Target, a DUF3368 domain-containing protein from Alicyclobacillaceae: MTRIVCNASPIIALSSVGLFQVLGKLFDEVTVPKAVLDEIMYDSAAVGATQLKMALDQGEVHHFQVQDQSLVEKLAGRLHRGELEVIIGAVEQGISTVILDDRQARMLAKTFKLDCTGTLGVLLTAKAKHLIPEVKMYLDGLSDQGFRLNERLYREVLEFAKEL
Binder, the starting nanobody: QVQLQESGGGLVQAGGSLRLSCAASGSISSFYLMGWYRQAPGKLRELVAAIYSDGSTKYADSVKGRFTISRDNAKNTVYLQMNSLKAEDTAVYYCNAARLPKFDFQSYWGQGTQVTVSS

This is the structural model for those sequences.
Amino acid sequence: MTRIVCNASPIIALSSVGLFQVLGKLFDEVTVPKAVLDEIMYDSAAVGATQLKMALDQGEVHHFQVQDQSLVEKLAGRLHRGELEVIIGAVEQGISTVILDDRQARMLAKTFKLDCTGTLGVLLTAKAKHLIPEVKMYLDGLSDQGFRLNERLYREVLEFAKEL
Amino acid sequence: QVQLQESGGGLVQAGGSLRLSCAASGSISSFYLMGWYRQAPGKLRELVAAIYSDGSTKYADSVKGRFTISRDNAKNTVYLQMNSLKAEDTAVYYCNAARLPKFDFQSYWGQGTQVTVSS
């Protein structure tokens, strides 16, 4: 049973290319902290808001409130609040896996002994499990939607997927 | 954290050969993909050769038939045999290794080794 805590960026990215549902196919339990929920739901018409709301209503995703708010406040400024709540919330709940895209957030998560993945890892795993036929079309879709992906990383991911 | 260290570069005359080695600080059996890239001054880093855990290989068109990639899991080392070297092969050569444990895409690079081919 793989339980995860997910940040806003992966939800927005996957939703923008029609792959939000992949999270529920890869993981047994998907949770988001209140800060991530608030960020995505701020504009109910924005990418990811409809998908997350439906998943919450259907019980496919759960949300929670971080209990140690003073620790979140003390770490404020190092990372965005959503990222901090993902890491701290994972520790509080005994969830060992987090989905974070930001490099600094991933580094802090590893200091807390959390297993860490991101949007690119989800895409590569989805292909490896035959949930999607190719990664390239989704990477190109993410780039078209403004997801920043440098040329070297783009090529590394496609070489790994055997799509170059 | 895995560290990759390239060796075997140097100065060689056109038509000559070099063998590059990439030694890993840990087991390479966990890596799905290992490969060699190169970068000449003012150019983008480009794939030269790749070897996958299923044994398949890939080569840049410019090196096909001249270069051979291989791996030795017992020595935790990947090799690039470079034959019939040309001036346009002059570049810094980098080792790369990638894997996907527990959904986490991990990619590691060495510091590079210079290959210079003279006329």

The structures and the binding outcomes discussed here are all predictions, computed from modeled complexes of target and binder; nothing was measured. Residues are numbered sequentially along each chain, so the nanobody numbers do not follow an antibody scheme.

The site on the target was built mainly from a helix running from Arg152 to Ala161, with Lys162 and Leu164 in the loop just after it. Beside it lay a second helix contributing Leu124 and Thr125, and a strand carrying Asp115, Cys116 and Thr117. It was a mixed surface: greasy at Phe160 and Leu124, acidic at Glu156, Glu159 and Asp115, basic at Arg106, Arg152 and Lys162.

The starting nanobody met this surface with all three CDRs. In CDR1, Tyr32 and Leu33 lay against Phe160. In CDR2, Tyr52, Asp54, Ser56 and Lys58 worked around Glu159 and Lys162. In CDR3, Leu100 and Phe105 filled the greasy part, Lys102 paired with Asp115, Asp104 paired with Arg106, and Ser107 hydrogen-bonded to Glu156. Each design below was compared with the running best, which at the outset was this starting nanobody.

In our computational screen, Lys58→Leu was predicted to weaken binding by a large margin. Lys58, in CDR2, had formed a salt bridge with the target's Glu159 and a hydrogen bond to the backbone of Leu164. Leu58 kept no lasting contact with the target. The binder's Tyr37 picked up a hydrogen bond to Glu159, but that did not make up the difference. The likely reason is charge: leucine cannot pair with an acidic residue. Lys58 stayed.

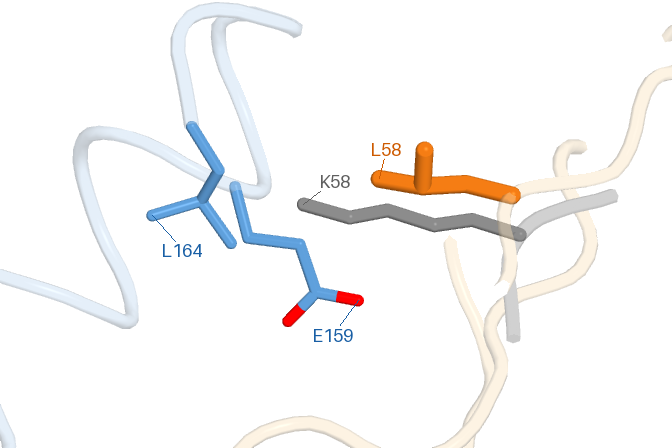
Close-up of Lys58→Leu, with the old side chain in gray, the new one in orange, and the target's Glu159 and Leu164 in blue. Here and below, any dashes link polar atoms that lie close in one sampled model; only those that persist from model to model count as bonds in the text.

Relative to the running best, Ser107→Lys was predicted to make the interaction with the target much weaker. Ser107, late in CDR3, had hydrogen-bonded to the target's Glu156. With Lys107 the model no longer placed the binder with confidence, so its new contacts could not be read. On charge alone, lysine opposite a glutamate might look attractive, so the bulk of the longer side chain is the likelier problem. The serine was kept.

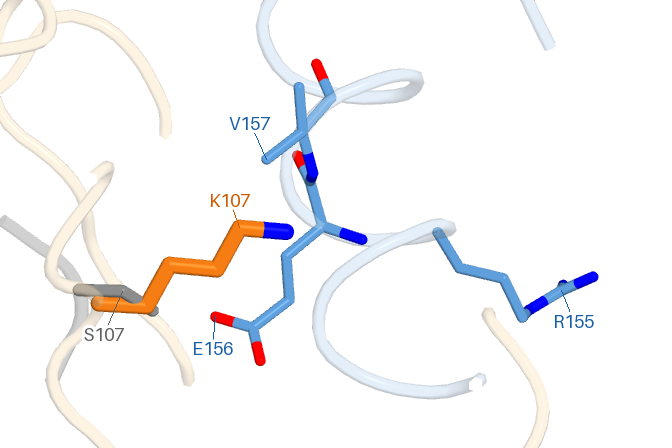
Close-up of Ser107→Lys, the variant laid onto the earlier design's pose, with the target's Arg155, Glu156 and Val157.

Once Tyr32→Gln + Tyr52→Glu was made, the binder was predicted to grip the target far more loosely than the running best did. Tyr32, in CDR1, had lain against the target's Phe160. Tyr52, in CDR2, had hydrogen-bonded to the backbone of Glu159 and rested on Lys162. No trustworthy placement came out for the variant. Losing two aromatic side chains at once probably hurt, but this design could not say which loss mattered more. Both tyrosines remained.

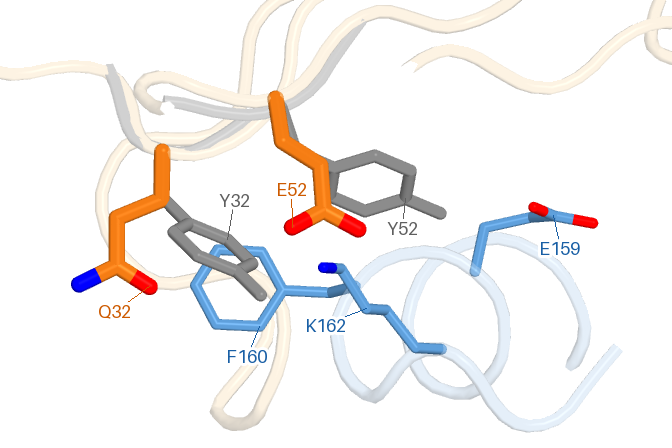
Close-up of Tyr32→Gln and Tyr52→Glu, the variant laid onto the earlier design's pose, with the target's Glu159, Phe160 and Lys162.

Let's talk about Arg99→Asn + Asp104→Ser. It was not predicted to change binding to the target appreciably. Both residues sit in CDR3. Arg99 had only grazed the target's Phe160, and Asn99 did the same. Asp104 had made a salt bridge with Arg106. Ser104 gave that up, but hydrogen-bonded to the backbone of Cys116 and touched Thr117. The new polar contact may have offset the lost charge pair. With no gain to show, the edits were not carried forward.

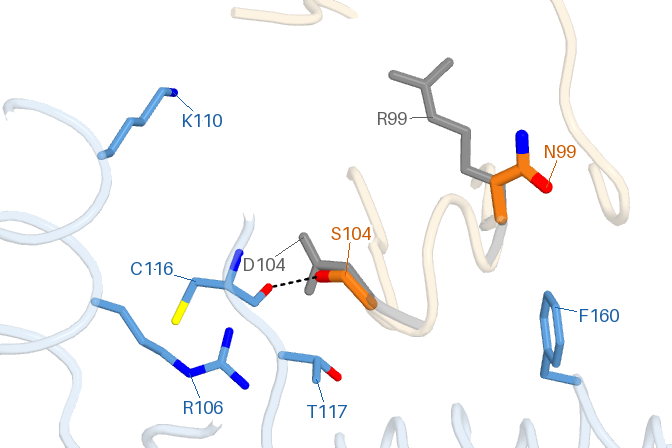
Close-up of Arg99→Asn and Asp104→Ser, with the target's Arg106, Lys110, Cys116, Thr117 and Phe160.

As a result of Tyr32→Lys + Ser56→Thr, affinity toward the target was predicted to be gained. Lys32 still lay against the target's Phe160, as Tyr32 had. In CDR2, Ser56 had hydrogen-bonded to Lys162, while Thr56 merely came near it. On paper, then, a contact was lost, and the contacts do not explain the gain. One can at least infer that the long carbon chain of lysine is able to cover a phenylalanine. The two edits came together, so neither can claim the credit. Both were carried forward, and the running best now had Lys32 and Thr56.

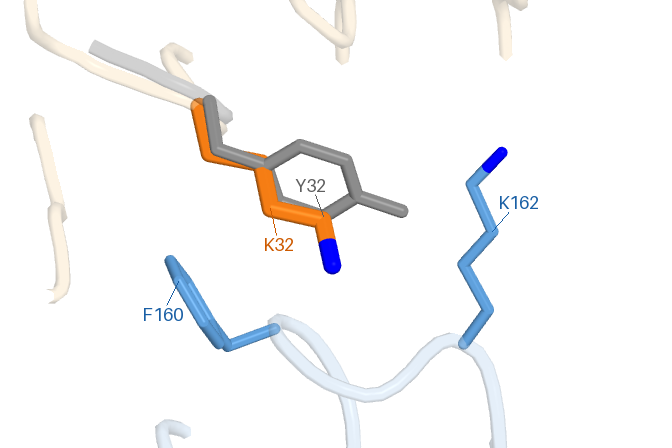
Close-up of Tyr32→Lys, with the target's Phe160 and Lys162.

The Leu33→Ile variant was built from the running best. Toward the target, it was predicted to be the stronger binder. Position 33, in CDR1, faces the target's Glu159 and Phe160, and isoleucine touched the same two residues as leucine had. One of Tyr52's hydrogen bonds to Glu159 dropped out of the model. The contact list therefore does not account for the improvement. The two side chains have the same atoms and differ only in where they branch, so a subtle matter of shape is a reasonable guess. The edit stood alone, so the credit is its own, and Ile33 was carried forward.

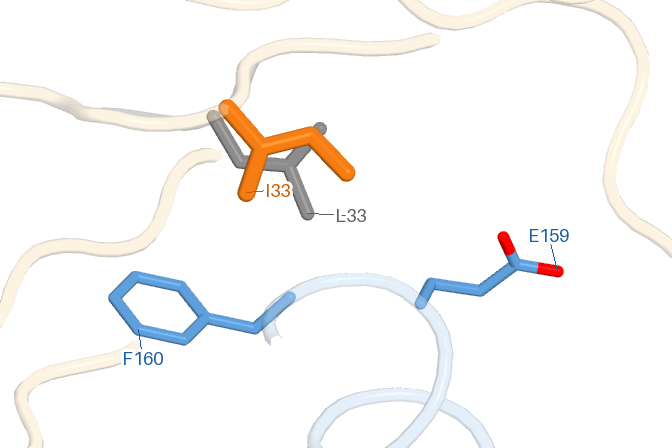
Close-up of Leu33→Ile, with the target's Glu159 and Phe160.

In our computational screen, Tyr52→Trp + Arg99→Asn was predicted to weaken binding. Trp52 did everything Tyr52 had done, hydrogen-bonding to the backbone of Glu159 and resting on the target's Lys162, and it added a hydrogen bond to the backbone of Phe160. Thr56 also settled against Lys162. Asn99 again only grazed Phe160. More contacts came with a worse prediction, so the contacts do not explain the loss; the larger tryptophan ring may simply have fitted less well. The running best kept Tyr52 and Arg99.

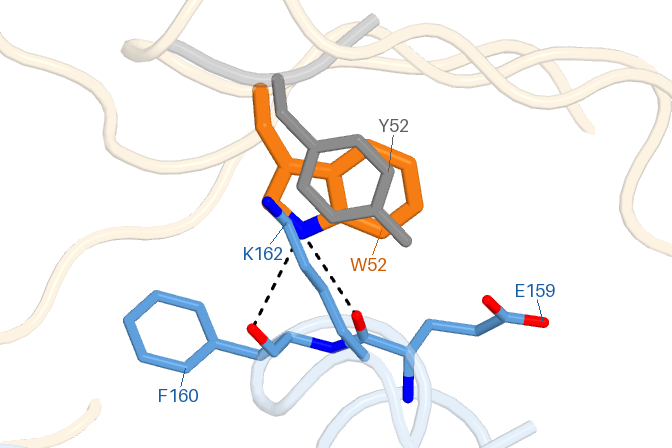
Close-up of Tyr52→Trp, with the target's Glu159, Phe160 and Lys162.

Relative to the running best, Ile33→Val + Tyr52→Met was predicted to make the interaction with the target much weaker. Ile33 had covered Glu159 and Phe160, and Tyr52 had held the backbone of Glu159. The variant could not be placed reliably, so no new contacts can be described. Methionine has no hydroxyl group with which to replace tyrosine's hydrogen bond, which probably contributed. The share due to the shorter valine is unknown. Neither edit was kept.

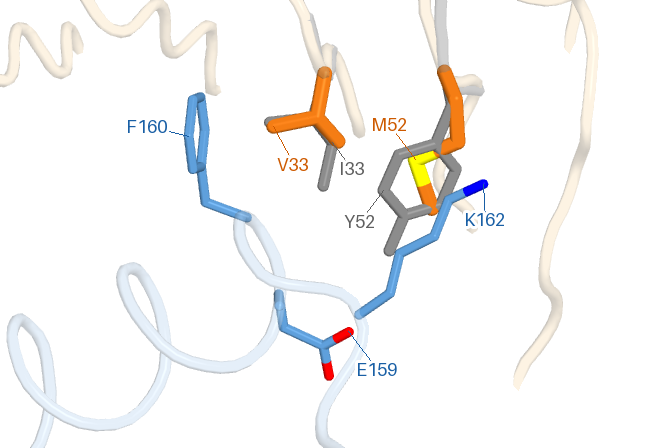
Close-up of Ile33→Val and Tyr52→Met, the variant laid onto the earlier design's pose, with the target's Glu159, Phe160 and Lys162.

Once Asp54→Glu + Phe103→Leu was made, the binder was predicted to grip the target about as tightly as the running best did. In CDR2, Glu54 kept Asp54's salt bridge with the target's Lys162. In CDR3, Leu103 covered Phe27, Thr117 and Thr125 as Phe103 had, and the backbone hydrogen bond from position 103 to Thr117 survived. Asp104 gained a salt bridge with the target's Lys110. Each edit preserved the character of its side chain, acidic for acidic and greasy for greasy, which fits the small effect. The running best was left as it was.

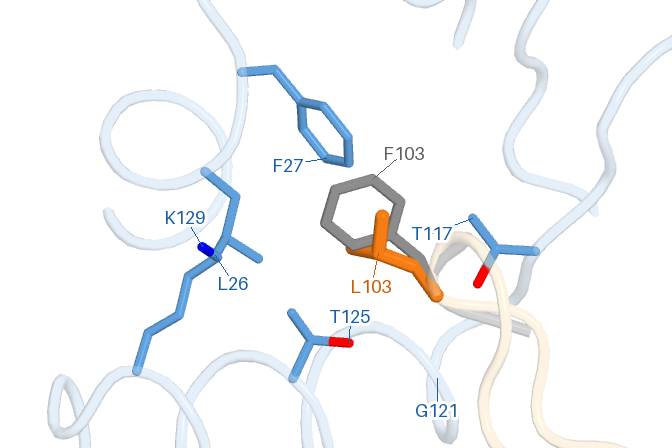
Close-up of Phe103→Leu, with the target's Leu26, Phe27, Thr117, Gly121, Thr125 and Lys129.

Let's talk about Ile33→Met + Lys102→Gly. It was predicted to hurt binding to the target. Met33 still covered Glu159 and Phe160. Lys102, in CDR3, had made a salt bridge with the target's Asp115, and Gly102, having no side chain, made no lasting contact. Trp109 also lost its contact with Arg152. The missing charge pair is the most visible candidate for the loss, though methionine may have played a part. Ile33 and Lys102 were retained.

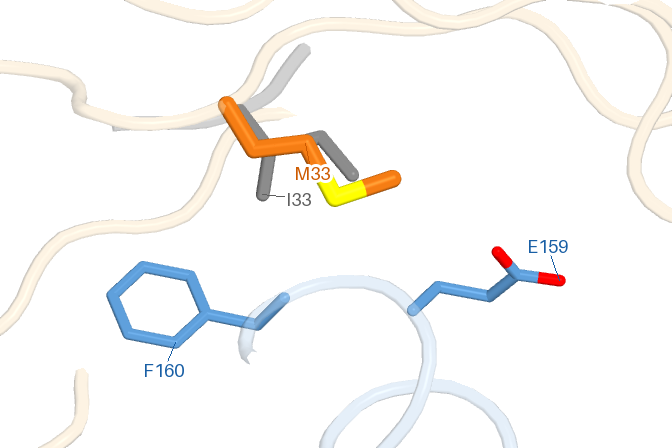
Close-up of Ile33→Met, with the target's Glu159 and Phe160.

As a result of Ile33→Ser + Arg99→Leu, much affinity toward the target was predicted to be lost. Ile33 had been a greasy contact with Phe160, and Arg99 had hardly met the target. The variant's position on the target was too uncertain to read. Serine is small and polar, a poor substitute beside a phenylalanine, and that is the likelier cause, although the pair alone cannot prove it. Both edits were dropped.

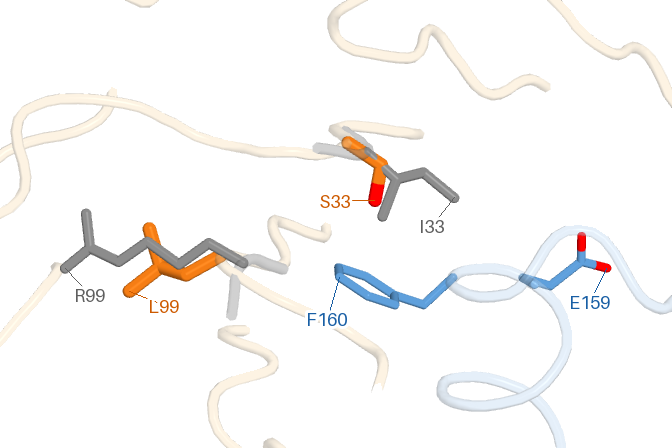
Close-up of Ile33→Ser and Arg99→Leu, the variant laid onto the earlier design's pose, with the target's Glu159 and Phe160.

The Tyr52→Trp variant was built from the running best, this time without a partner edit. Toward the target, it was predicted to be the weaker binder. Trp52 again hydrogen-bonded to the backbone of Glu159 and rested on Lys162, and Thr56 again moved against Lys162. The listed contacts do not reveal a fault, so poorer fit of the bulkier ring remains only an inference. What this design does show is that tryptophan was unfavorable by itself. Tyr52 stayed.

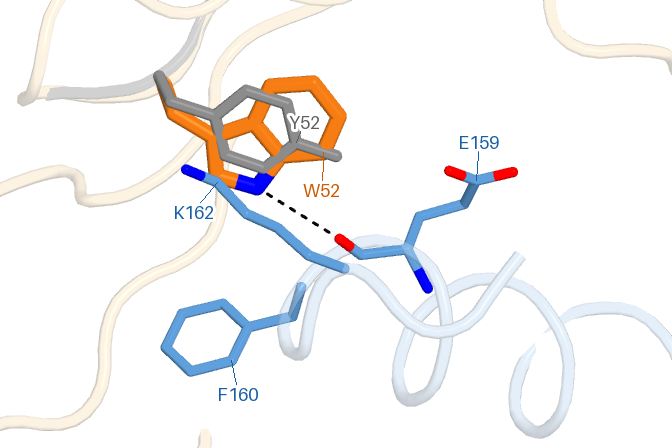
Close-up of Tyr52→Trp, with the target's Glu159, Phe160 and Lys162.

In our computational screen, Pro101→Ala + Phe103→Gly was predicted to strengthen binding. Both residues are in CDR3. Position 101 had no lasting contact before or after. Phe103 had covered the target's Phe27, Thr117 and Thr125; Gly103 lost all of that and kept only the backbone hydrogen bond to Thr117, which needs no side chain. Lys102 and Phe105 each lost a contact too. Fewer contacts with a better prediction is a result the contacts do not explain, though it suggests that the phenylalanine ring was dispensable. The two edits share the credit. Both were carried forward, giving a running best with Ala101 and Gly103.

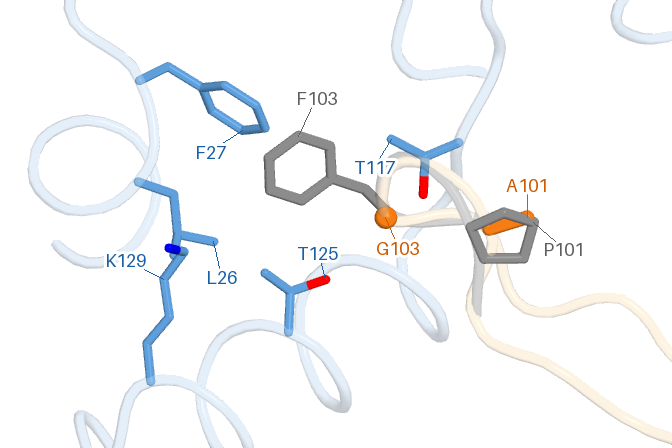
Close-up of Pro101→Ala and Phe103→Gly, with the target's Leu26, Phe27, Thr117, Thr125 and Lys129.

Relative to the running best, Ile33→Ser was predicted to make the interaction with the target much weaker. Ile33 had covered Glu159 and Phe160, whereas Ser33 only skimmed Phe160. Phe105 gained a contact with the target's Leu153, without rescuing the design. The small polar side chain probably left the greasy face of Phe160 poorly covered. Here serine was tested alone, so the large loss belongs to it. Ile33 was kept.

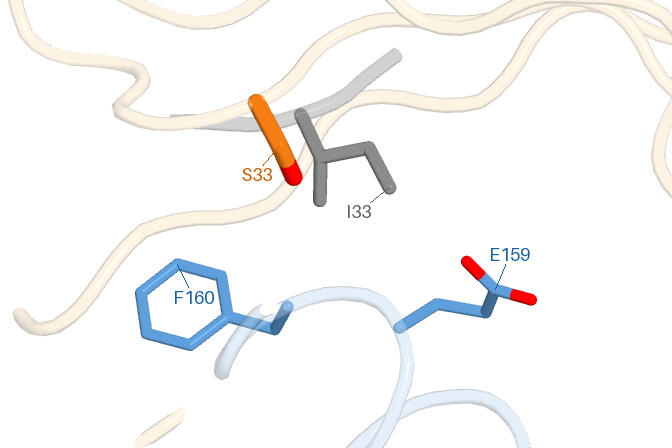
Close-up of Ile33→Ser, with the target's Glu159 and Phe160.

Once Ala98→Ile was made, the binder was predicted to grip the target far more loosely than the running best did. Ala98, at the start of CDR3, had rested against the target's Phe160. The model gave no dependable placement for Ile98. Isoleucine is as greasy as this spot could ask for, so polarity is not the issue; the extra bulk probably did not fit. The alanine remained.

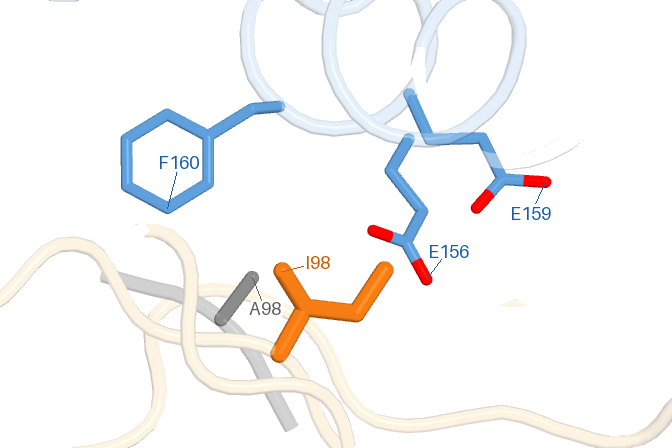
Close-up of Ala98→Ile, with the target's Glu156, Glu159 and Phe160.

Let's talk about Lys58→Tyr. It was predicted to hurt binding to the target. Lys58 had kept its salt bridge with Glu159 and its hydrogen bond to the backbone of Leu164, and Tyr58 made no lasting contact in their place. Tyr37 again turned to Glu159, and Phe105 touched Leu153, but neither made up for the loss. As with leucine earlier, the missing positive charge is the probable reason. Lys58 held its place.

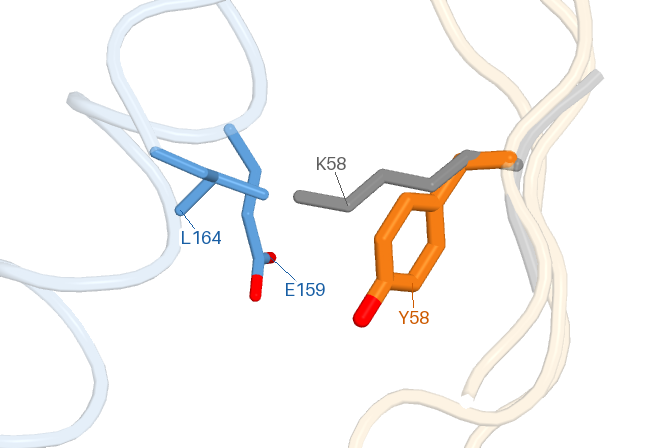
Close-up of Lys58→Tyr, with the target's Glu159 and Leu164.

As a result of Tyr52→Asp + Asp104→Arg, much affinity toward the target was predicted to be lost. Tyr52 had held the backbone of Glu159 and rested on Lys162, while Asp104 had paired with Arg106 and touched Cys116 and Thr117. The variant had no reliable placement. Arginine at 104 would put a positive charge near the target's Arg106, where repulsion is likely, but the loss of Tyr52 is tangled up with it. The running best did not change.

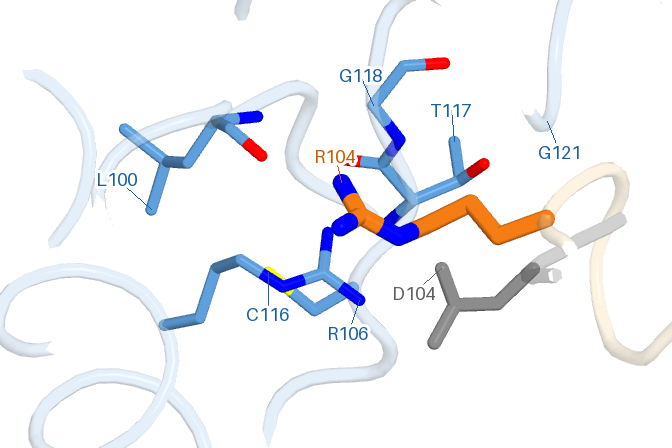
Close-up of Asp104→Arg, the variant laid onto the earlier design's pose, with the target's Leu100, Arg106, Cys116, Thr117, Gly118 and Gly121.

The Lys32→Tyr + Ile33→Arg variant was built from the running best. Toward the target, it was predicted to be much the weaker binder. Lys32 had by now gained a hydrogen bond to the backbone of Phe160; Tyr32 lay against Phe160 but lacked that bond. Arg33 touched Glu159 and lost Phe160. Lys58 also lost its salt bridge with Glu159, which outweighed some new contacts elsewhere. A charged side chain is a poor match for Phe160, so Arg33 is a plausible culprit, but the edits were not separated. Neither was adopted.

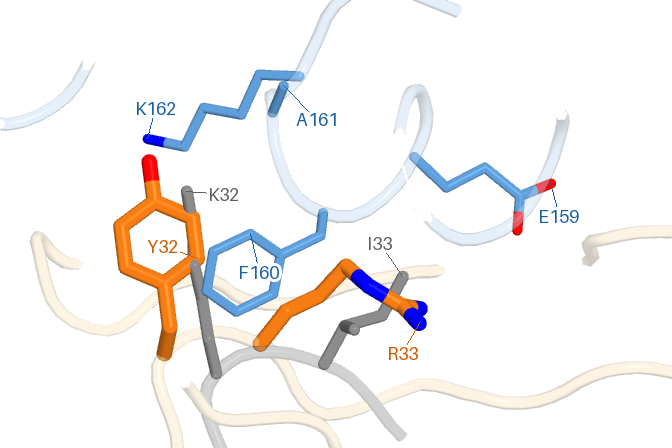
Close-up of Lys32→Tyr and Ile33→Arg, with the target's Glu159, Phe160, Ala161 and Lys162.

The overall best was therefore the running best carrying Lys32, Ile33, Thr56, Ala101 and Gly103, predicted to bind far better than the starting nanobody: QVQLQESGGGLVQAGGSLRLSCAASGSISSFKIMGWYRQAPGKLRELVAAIYSDGTTKYADSVKGRFTISRDNAKNTVYLQMNSLKAEDTAVYYCNAARLAKGDFQSYWGQGTQVTVSS

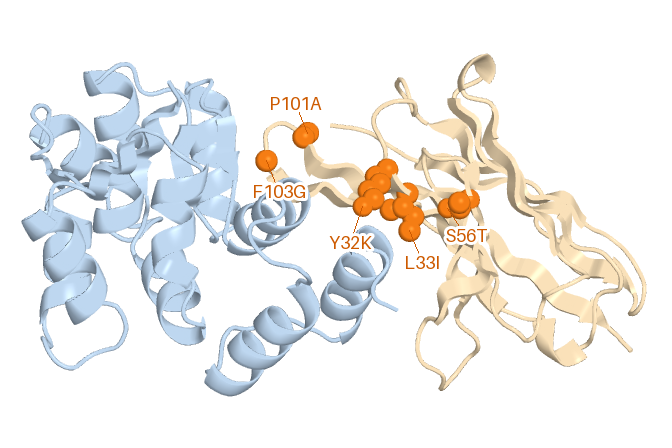
The whole final complex, with the target in pale blue, the binder in pale orange, and the side chains that differ from the start as orange spheres.

What, then, does this target want from a binder? The predictions favor a compact greasy contact on Phe160, ringed by well-matched charges. At position 33 they favor isoleucine, slightly different in shape from leucine; serine alone was costly, while valine, methionine and arginine failed only in company. Position 98 wants to stay small, as alanine. Position 52 wants tyrosine: tryptophan alone was worse, and every other replacement failed alongside a second edit.

Position 58 needs lysine to face Glu159, since both uncharged replacements lost. An acid at 54 suits Lys162, with aspartate and glutamate looking interchangeable. Lysine at 102 suits Asp115, though its removal was tested only with another edit. At 104, aspartate suits Arg106; serine was tolerated in a pair, and arginine is best avoided. Serine at 107 should not be exchanged for lysine.

Lysine at 32 with threonine at 56, and alanine at 101 with glycine at 103, are favored as pairs, their separate shares unknown. Leu100, Phe105 and Trp109 also carry modeled contacts, but no edit tested them. The broader lesson is that counting contacts was a poor guide here: matching charge and respecting size agreed with the predictions more often.